# Designing a minibinder for a Mesorhizobium DUF768 protein

The surface this binder covers is a largely helical patch where acidic side chains lie among aromatic and aliphatic ones. It belongs to a DUF768 domain-containing protein from an unclassified Mesorhizobium, and the sequence used may be just one domain of that protein.

Target sequence: MTLREKVFENLQHAKENGDFEPGGFLHGETVEQLADDMVAYAADVEDEDPKDLIPHIQAWLDQEGIQIK

Starting binder, 93 residues: SEEVVRKLYEAIKEIMRAIKRLLKKYGFYVVPELMMVYVLARKKAREEAKKREGISEEEAVEEARRILYEVLEKFPDLLRLVERLAKEDAAAQ

Predicted starting complex, target first:
């Protein structure tokens, strides 16, 4: 599973919680654009292998995935 | 403008790297939150770039700082952590 595919799964949870709807935190964005931005984070900011980020994304999803509200 | 977007993205990247380096130095691992800060900062940069026809590199850094601070206000625990660590790091110099 690629980092982009895992990020896409994370964003489906945010969508289910209404974060993309009007008034939501991510309103005005698409899942594709956000996935691109999240993958860009791995390339731009992290020094680690992108695959090592997947467990951290999963941990965030397990906790809430939406703590950013 | 695409030039404005590019310059804002580069400035945001440099600031985010500095924040990541600070957190790592003091043993904090906050990847999901930093990723969302980066994502939201880029989103805001795209919105601001629609309002401008050009930007200097110095202006891009100043605007990127403003954008990141506004985004970090939505993550108050992270903002407080970054501010605390920055102060402690400066005192350790």
């Amino acid at each position: 599973m690629t980092l982009r595919e895992k990020v896409f799964e994370n964003l489906q949870h945010a969508k289910e919680n209404g974060d993309f709807e009007p008034g939501g935190f991510l309103h005005g964005e698409t899942v594709e654009q956000l996935a691109d931005d999240m993958v860009a984070y791995a390339a731009d900011v992290e020094d680690e292998d992108p695959k090592d980020l997947i467990p951290h994304i999963q941990a965030w999803l397990d906790q809430e995935g939406i703590q950013i509200k | 403008s695409e030039e404005v977007v590019r310059k804002l993205y580069e400035a945001i990247k440099e600031i985010m790297r500095a924040i990541k380096r600070l957190l790592k130095k003091y043993g904090f691992y906050v990847v999901p939150e930093l990723m969302m800060v980066y994502v939201l900062a880029r989103k805001k940069a795209r919105e601001e770039a629609k309002k401008r026809e050009g930007i200097s590199e110095e202006e891009a850094v100043e605007e990127a700082r403003r954008i990141l601070y506004e985004v970090l206000e939505k993550f108050p625990d992270l903002l407080r952590l970054v501010e605390r660590l920055a102060k402690e790091d400066a005192a350790a110099q």

Nothing here is measured experimentally: all structures and binding effects are computed predictions.

In the starting model, the binder's helix 2 lies across the target's Asp37, Met38 and Tyr41, while helix 1 meets the target's Asp44, Val45 and Glu46. Each variant is built from the best design so far and compared with it. All replacements are in the binder.

## 1. Positions 20, 31 and 34

Is the Lys20Phe + Val31Trp + Leu34Thr variant predicted to hold onto the target as well as the starting design?

Result: No, far less well, and no reliable bound arrangement emerges. Phenylalanine cannot keep the salt bridge from binder Lys20 to the target's Glu46. Tryptophan adds bulk where binder Val31 meets the target's Leu53 and His56, and threonine offers the target's Tyr41 less nonpolar surface than leucine. Any of these could contribute.

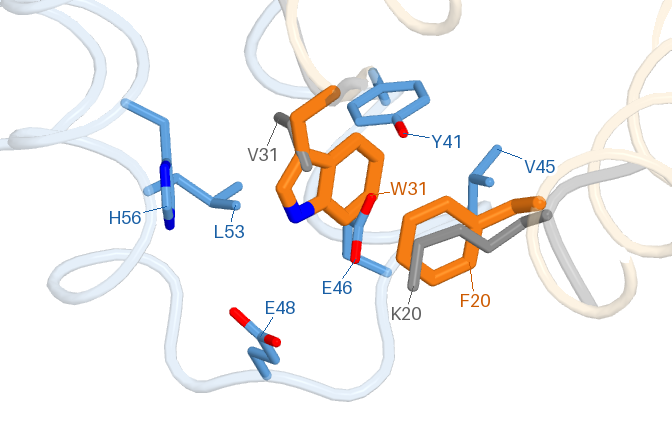
Val31Trp and Lys20Phe are overlaid on the earlier pose near target Val45, Glu46, Leu53 and His56, with old side chains gray, new ones orange and target residues blue. Each close-up shows one of several predicted models, with close polar atoms joined by dashes; only those that persist from model to model count as bonds in the text.

## 2. Positions 20, 31, 35 and 39

Where does Lys20Glu + Val31Ile + Met35Lys + Val39Ser stand in predicted binding, relative to the best design so far?

Result: Far behind, with no dependable pose. Binder Met35 nestles against the target's Met38, Tyr41 and Ile57, a poor setting for a charged lysine. Binder Val39 rests on the target's Asp37 and Met38, and serine would cover them less. Glutamate at 20 would face the target's like-charged Glu46. Isoleucine at 31 looks mild, but its effect cannot be separated.

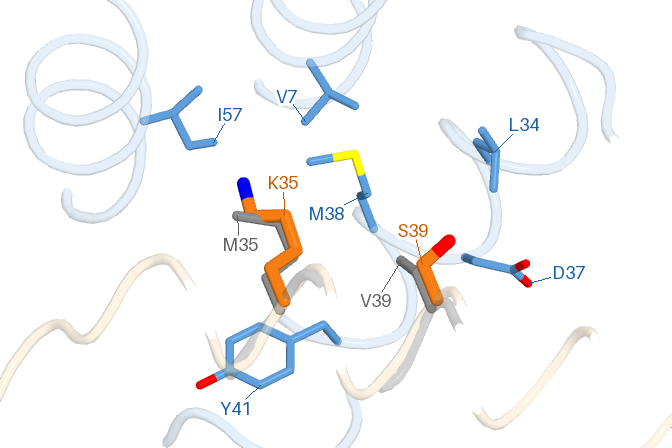
Met35Lys and Val39Ser are placed on the earlier pose beside target Asp37, Met38, Tyr41 and Ile57.

## 3. Positions 13, 29 and 75

Is Lys13Arg + Tyr29Arg + Phe75Arg predicted to bind worse than the best design so far?

Result: Yes, much worse, and its placement is uncertain. Binder Lys13 touches the target's Asp44, where arginine keeps the charge, and binder Tyr29 has no stable contact. Binder Phe75 leans on the target's Ile68, so trading that ring for a charge is a plausible, though unproven, cause.

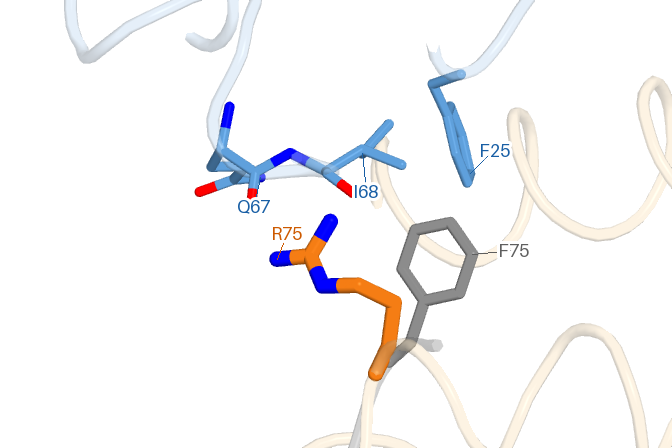
Phe75Arg is superimposed on the earlier pose near target Phe25, Gln67 and Ile68.

## 4. Positions 20, 36, 42 and 75

Does Lys20Arg + Met36Ile + Arg42Lys + Phe75Leu keep its modelled hold on the target?

Result: No, it holds far less well and finds no convincing pose. Each replacement preserves charge or nonpolar character but changes shape. Binder Arg42 bridges the target's Asp37 and Asp44, which lysine's smaller tip may not manage. Binder Lys20, Met36 and Phe75 meet the target's Glu46, Trp60 and Ile68, respectively. Even conservative replacements can apparently be costly together.

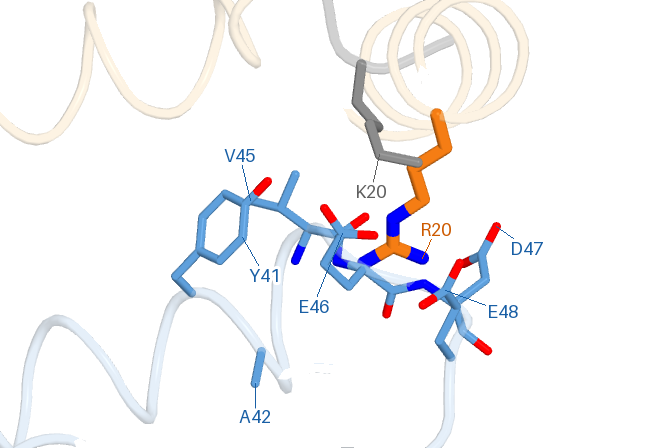
Lys20Arg is laid onto the earlier pose near target Val45, Glu46 and Asp47.

## 5. Position 74

How does Lys74Arg compare with the best design so far in computed binding?

Result: About level. Binder Lys74, in helix 3, only grazes the target's Ile68, whereas arginine lies against the target's Phe25. Meanwhile, binder Met36 and Arg42 stop packing against the target's Trp60 and Asp37, respectively, which may offset the gain. The starting design stays in place.

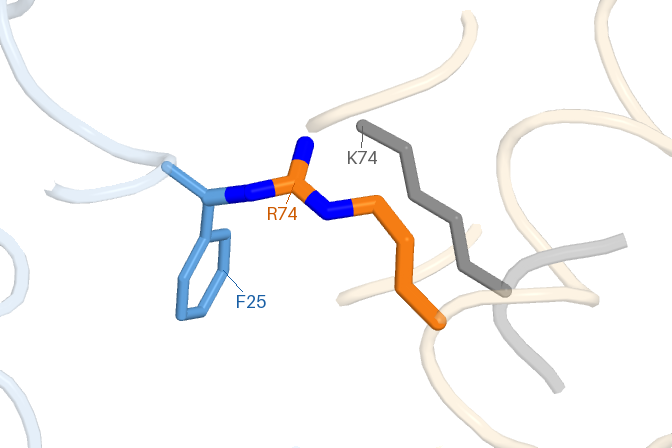
Lys74Arg is shown with target Phe25.

## 6. Positions 20, 38 and 46

Is Lys20Asn + Tyr38Lys + Arg46His expected to be a worse binder than the best design so far?

Result: Yes, far worse, without a trustworthy pose. Binder Tyr38 contacts the target's Ala40, Tyr41 and Val45 and hydrogen-bonds to its Asp44, a fit that lysine is unlikely to copy. Asparagine and histidine are shorter than the residues they replace and usually uncharged. They probably forfeit the salt bridges from binder Lys20 to target Glu46 and from binder Arg46 to target Glu29 and Asp37.

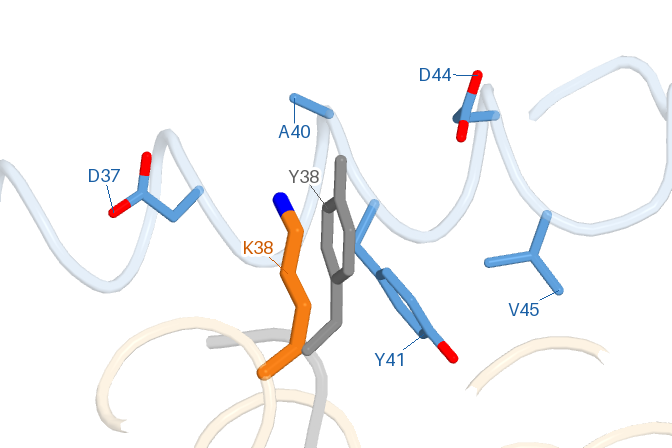
Tyr38Lys appears among target Ala40, Tyr41, Asp44 and Val45.

## 7. Positions 13, 17, 20 and 74

Is Lys13Gln + Arg17Lys + Lys20Tyr + Lys74Arg predicted to grip the target as well as before?

Result: No, far less well, and it has no settled placement. Lys74Arg alone makes little difference, so suspicion falls on helix 1. That helix loses positive charges beside the target's Asp44 and Glu46, and lysine may not reproduce binder Arg17's hydrogen bond to the backbone of target Asp44.

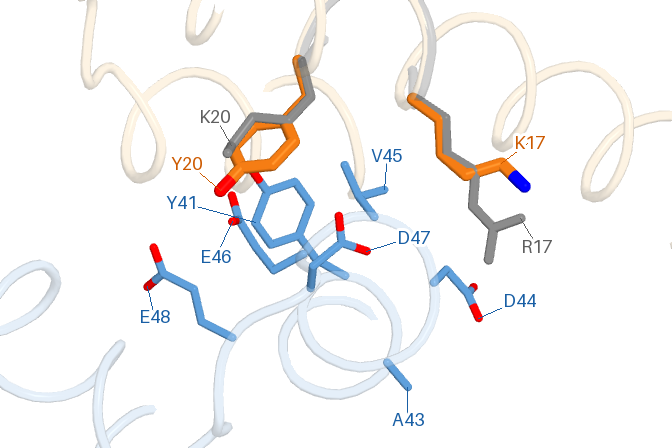
Lys20Tyr and Arg17Lys are overlaid on the earlier pose near target Asp44, Val45 and Glu46.

## 8. Position 74

Where do the predictions place Lys74Glu against the best design so far?

Result: Roughly level, and it is not kept. Glutamate gives up the faint contact with the target's Ile68, and binder Met16 leaves the target's Val45. With lysine, arginine and glutamate all comparable, position 74 seems to matter little in this pose.

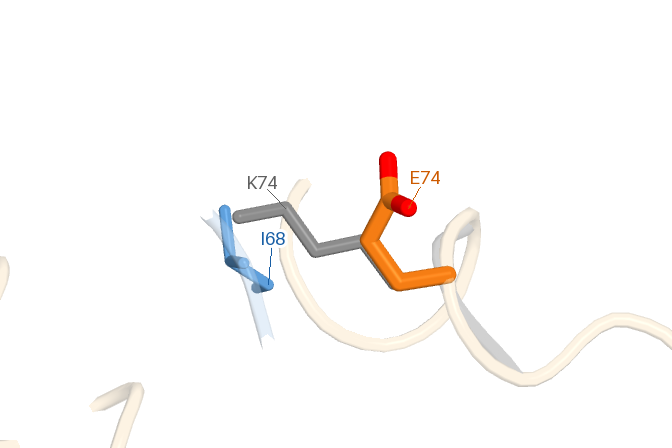
Lys74Glu is shown near target Ile68, with the old binder laid onto the new pose.

## 9. Position 30

Is Val30Leu computed to bind worse than the best design so far?

Result: No, it is better, and it becomes the best design so far. Neither side chain at this loop position touches the target consistently, and binder Leu40 loses its contact with the target's Phe25. The contacts do not explain the gain.

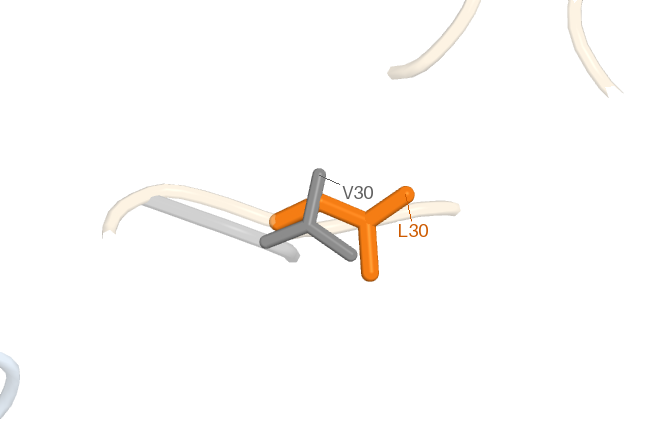
Val30Leu is shown with no target residue close enough to draw.

## 10. Positions 20, 31, 42 and 43

Does Lys20Tyr + Val31Gln + Arg42Tyr + Lys43Asn hold on as well as before in the model?

Result: No, much less well, with no credible pose. Three positive charges disappear: binder Lys20 pairs with the target's Glu46, binder Arg42 with its Asp37 and Asp44, and binder Lys43 reaches its Glu29 and the backbone of its His27. Glutamine at 31 also puts a polar group by the target's Leu53. Poorer charge matching is a likely contributor.

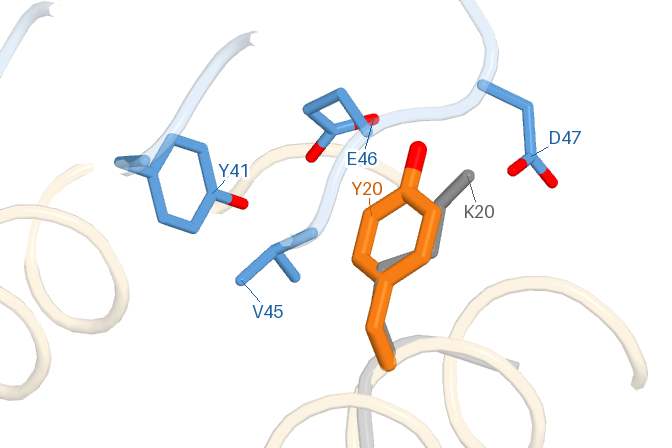
Lys20Tyr is placed on the earlier pose beside target Tyr41, Val45, Glu46 and Asp47.

## 11. Positions 13, 32, 40 and 46

Where does Lys13Asp + Pro32Glu + Leu40Lys + Arg46Ile fall in predicted binding, relative to the best design so far?

Result: Far behind, and its position on the target is unresolved. Aspartate at 13 may repel the target's Asp44. Charges replace binder Pro32 and Leu40, which rest on the target's Trp60 and Ile68. Isoleucine at 46 cannot form salt bridges with the target's Glu29 and Asp37. No single culprit can be identified.

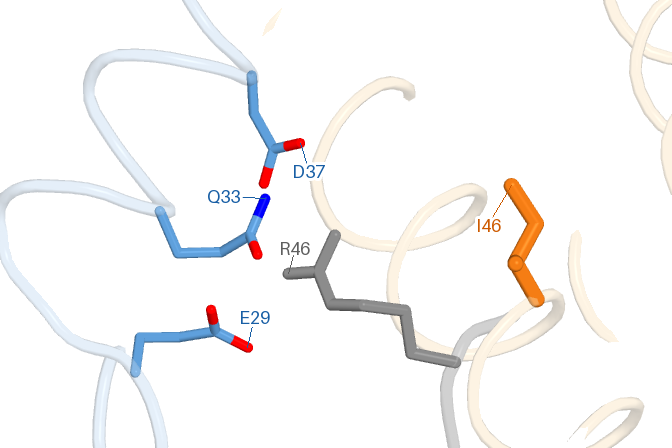
Arg46Ile is superimposed on the earlier pose near target Glu29, Gln33 and Asp37.

## 12. Positions 2, 31, 74 and 80

Is Glu2Pro + Val31Pro + Lys74Arg + Arg80Glu predicted to bind worse than the best design so far?

Result: No, it is better, and all four replacements carry forward. The binder shifts on the target. Position 74 trades the target's Ile68 for a salt bridge to its Asp19 and packing against its Phe25. Position 31 leaves the target's Leu53, while positions 2 and 80 remain without lasting contacts.

Elsewhere, binder Pro32 moves from the target's Trp60 to its Met1, and binder Met35 leaves the target's Ile57. Binder Leu30 now touches the target's Glu46, while binder Lys20 stops packing there and hydrogen-bonds to the backbone of target Val45. Since Lys74Arg alone is neutral in variant 5, its new role may depend on the other changes. Proline could reshape the loop at 31, but that is not tested separately.

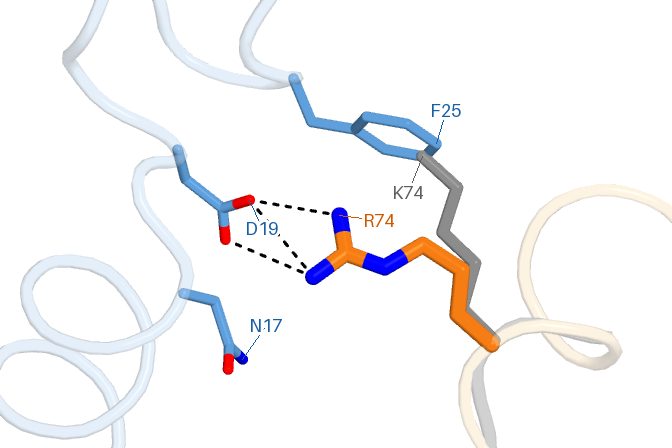
Lys74Arg is shown near target Asn17, Asp19 and Phe25, with the old binder laid onto the new pose.

## 13. Position 74

Is Arg74Lys expected to hold onto the target as well as the best design so far?

Result: No, far less well. Lysine keeps the charge but loses the contacts with the target's Asp19 and Phe25. Binder Met16 also leaves the target's Val45, and binder Lys20 exchanges its bonds to target Val45 and Asp47 for a salt bridge to target Glu46. Arginine's longer reach and flat tip probably let it engage an acid and a ring together, an advantage seen only in the shifted pose. Arg74 stays.

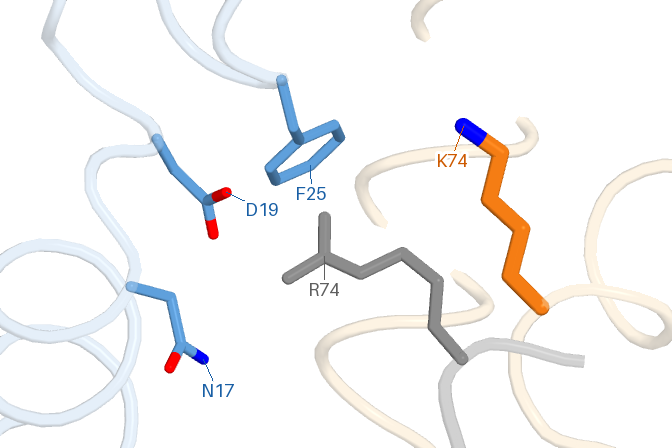
Arg74Lys appears beside target Asn17, Asp19 and Phe25.

## 14. Position 10

Where does Glu10Arg stand against the best design so far in modelled binding?

Result: About level, so binder Glu10 remains. Neither residue at this helix 1 position makes a lasting target contact. Extra positive charge seems to offer little without a partner in reach.

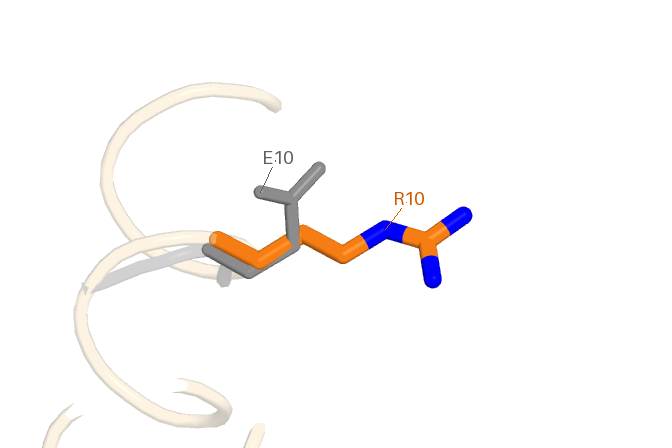
Glu10Arg is shown with no target residue near enough to include.

## 15. Positions 30, 39, 42 and 43

Is Leu30Arg + Val39Lys + Arg42Trp + Lys43Leu predicted to be worse at binding than the best design so far?

Result: Yes, far worse, with no reliable pose. Tryptophan cannot keep binder Arg42's salt bridge to the target's Asp37, nor leucine binder Lys43's hydrogen bond to the backbone of target Phe25. Long, charged side chains also replace binder Leu30, against target Glu46, and binder Val39, against target Asp37 and Met38. Nearby acids might suit those charges, but the combination probably disrupts too much of the fit.

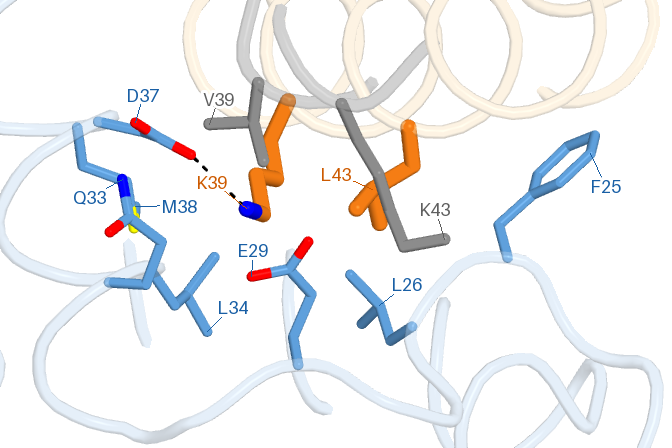
Val39Lys and Lys43Leu are laid onto the earlier pose near target Phe25, Glu29, Asp37 and Met38.

## 16. Positions 29, 51 and 56

Does Tyr29Glu + Lys51Arg + Ser56Thr retain its predicted hold on the target?

Result: Yes, and it holds even better, so all three replacements are kept. None of these binder positions, two in loops and one in helix 2, contacts the target consistently before or after. An effect on the binder's own shape is possible, but the contacts give no explanation.

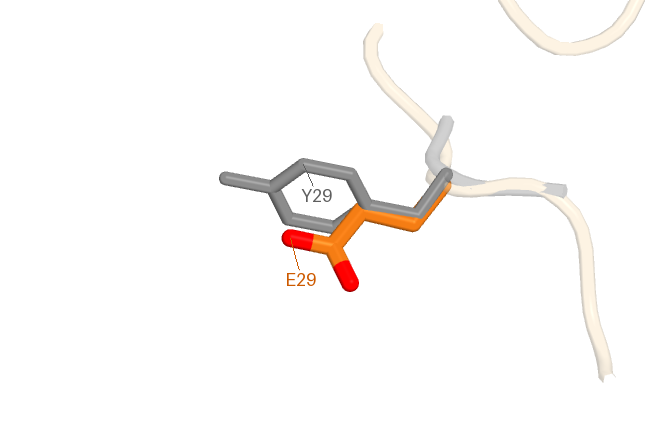
Tyr29Glu is shown with no target residue within drawing range.

## 17. Position 38

How does Tyr38Asn compare with the best design so far in predicted binding?

Result: It falls far behind and has no dependable pose. Asparagine can form hydrogen bonds, but it lacks the ring that covers the target's Ala40, Tyr41 and Val45 and probably cannot reach the target's Asp44. This lone replacement shows how much the modelled complex depends on binder Tyr38.

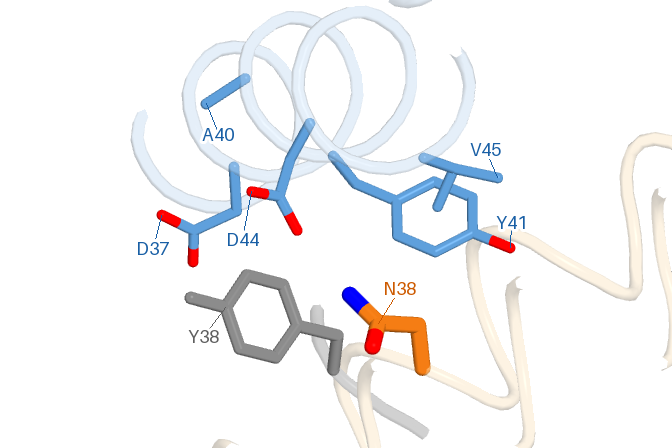
Tyr38Asn is shown among target Ala40, Tyr41, Asp44 and Val45.

## The best design overall

Variant 16 is the best design, predicted to bind far better than the start and with a confidently modelled interface. It carries Glu2Pro + Tyr29Glu + Val30Leu + Val31Pro + Lys51Arg + Ser56Thr + Lys74Arg + Arg80Glu.

Final sequence: SPEVVRKLYEAIKEIMRAIKRLLKKYGFELPPELMMVYVLARKKAREEAKRREGITEEEAVEEARRILYEVLERFPDLLELVERLAKEDAAAQ

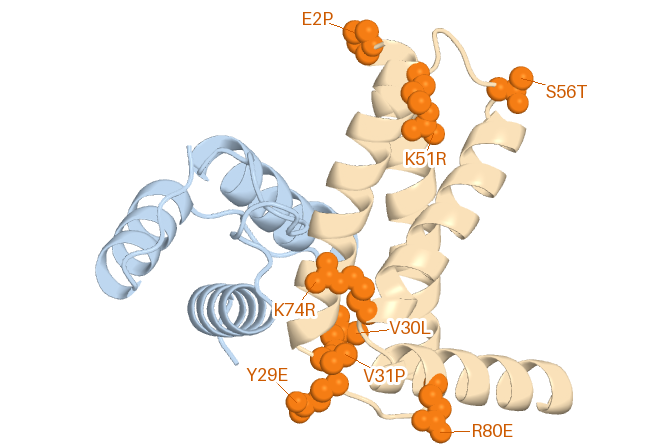
The final complex shows the target in pale blue and the binder in pale orange, with side chains that differ from the start as orange spheres.

## What this target wants from a binder

The predictions most clearly favor two binder residues, each tested alone. Tyr38 supplies a ring against the target's Ala40, Tyr41 and Val45 and a hydrogen bond to its Asp44. Arg74, in the final pose, engages the target's Asp19 and Phe25, where lysine is no substitute.

The final model also favors nonpolar side chains at binder positions 16, 34, 35, 39 and 40, covering the target's Val45, Tyr41, Met38 and Leu26. Long, positive side chains surround them: binder Lys13 by target Asp44, Arg17 and Lys20 by target Asp47, Arg42 and Arg46 by target Asp37, and Lys43 and Arg46 by target Glu29. These roles are less certain, since they rest on modelled contacts and combined replacements.

The predictions argue against shrinking Tyr38, putting charges into the nonpolar center, stripping positive charges from the rim, or replacing several contact residues at once. They leave room for gains at binder positions that make little or no contact, such as the loop from 29 to 31.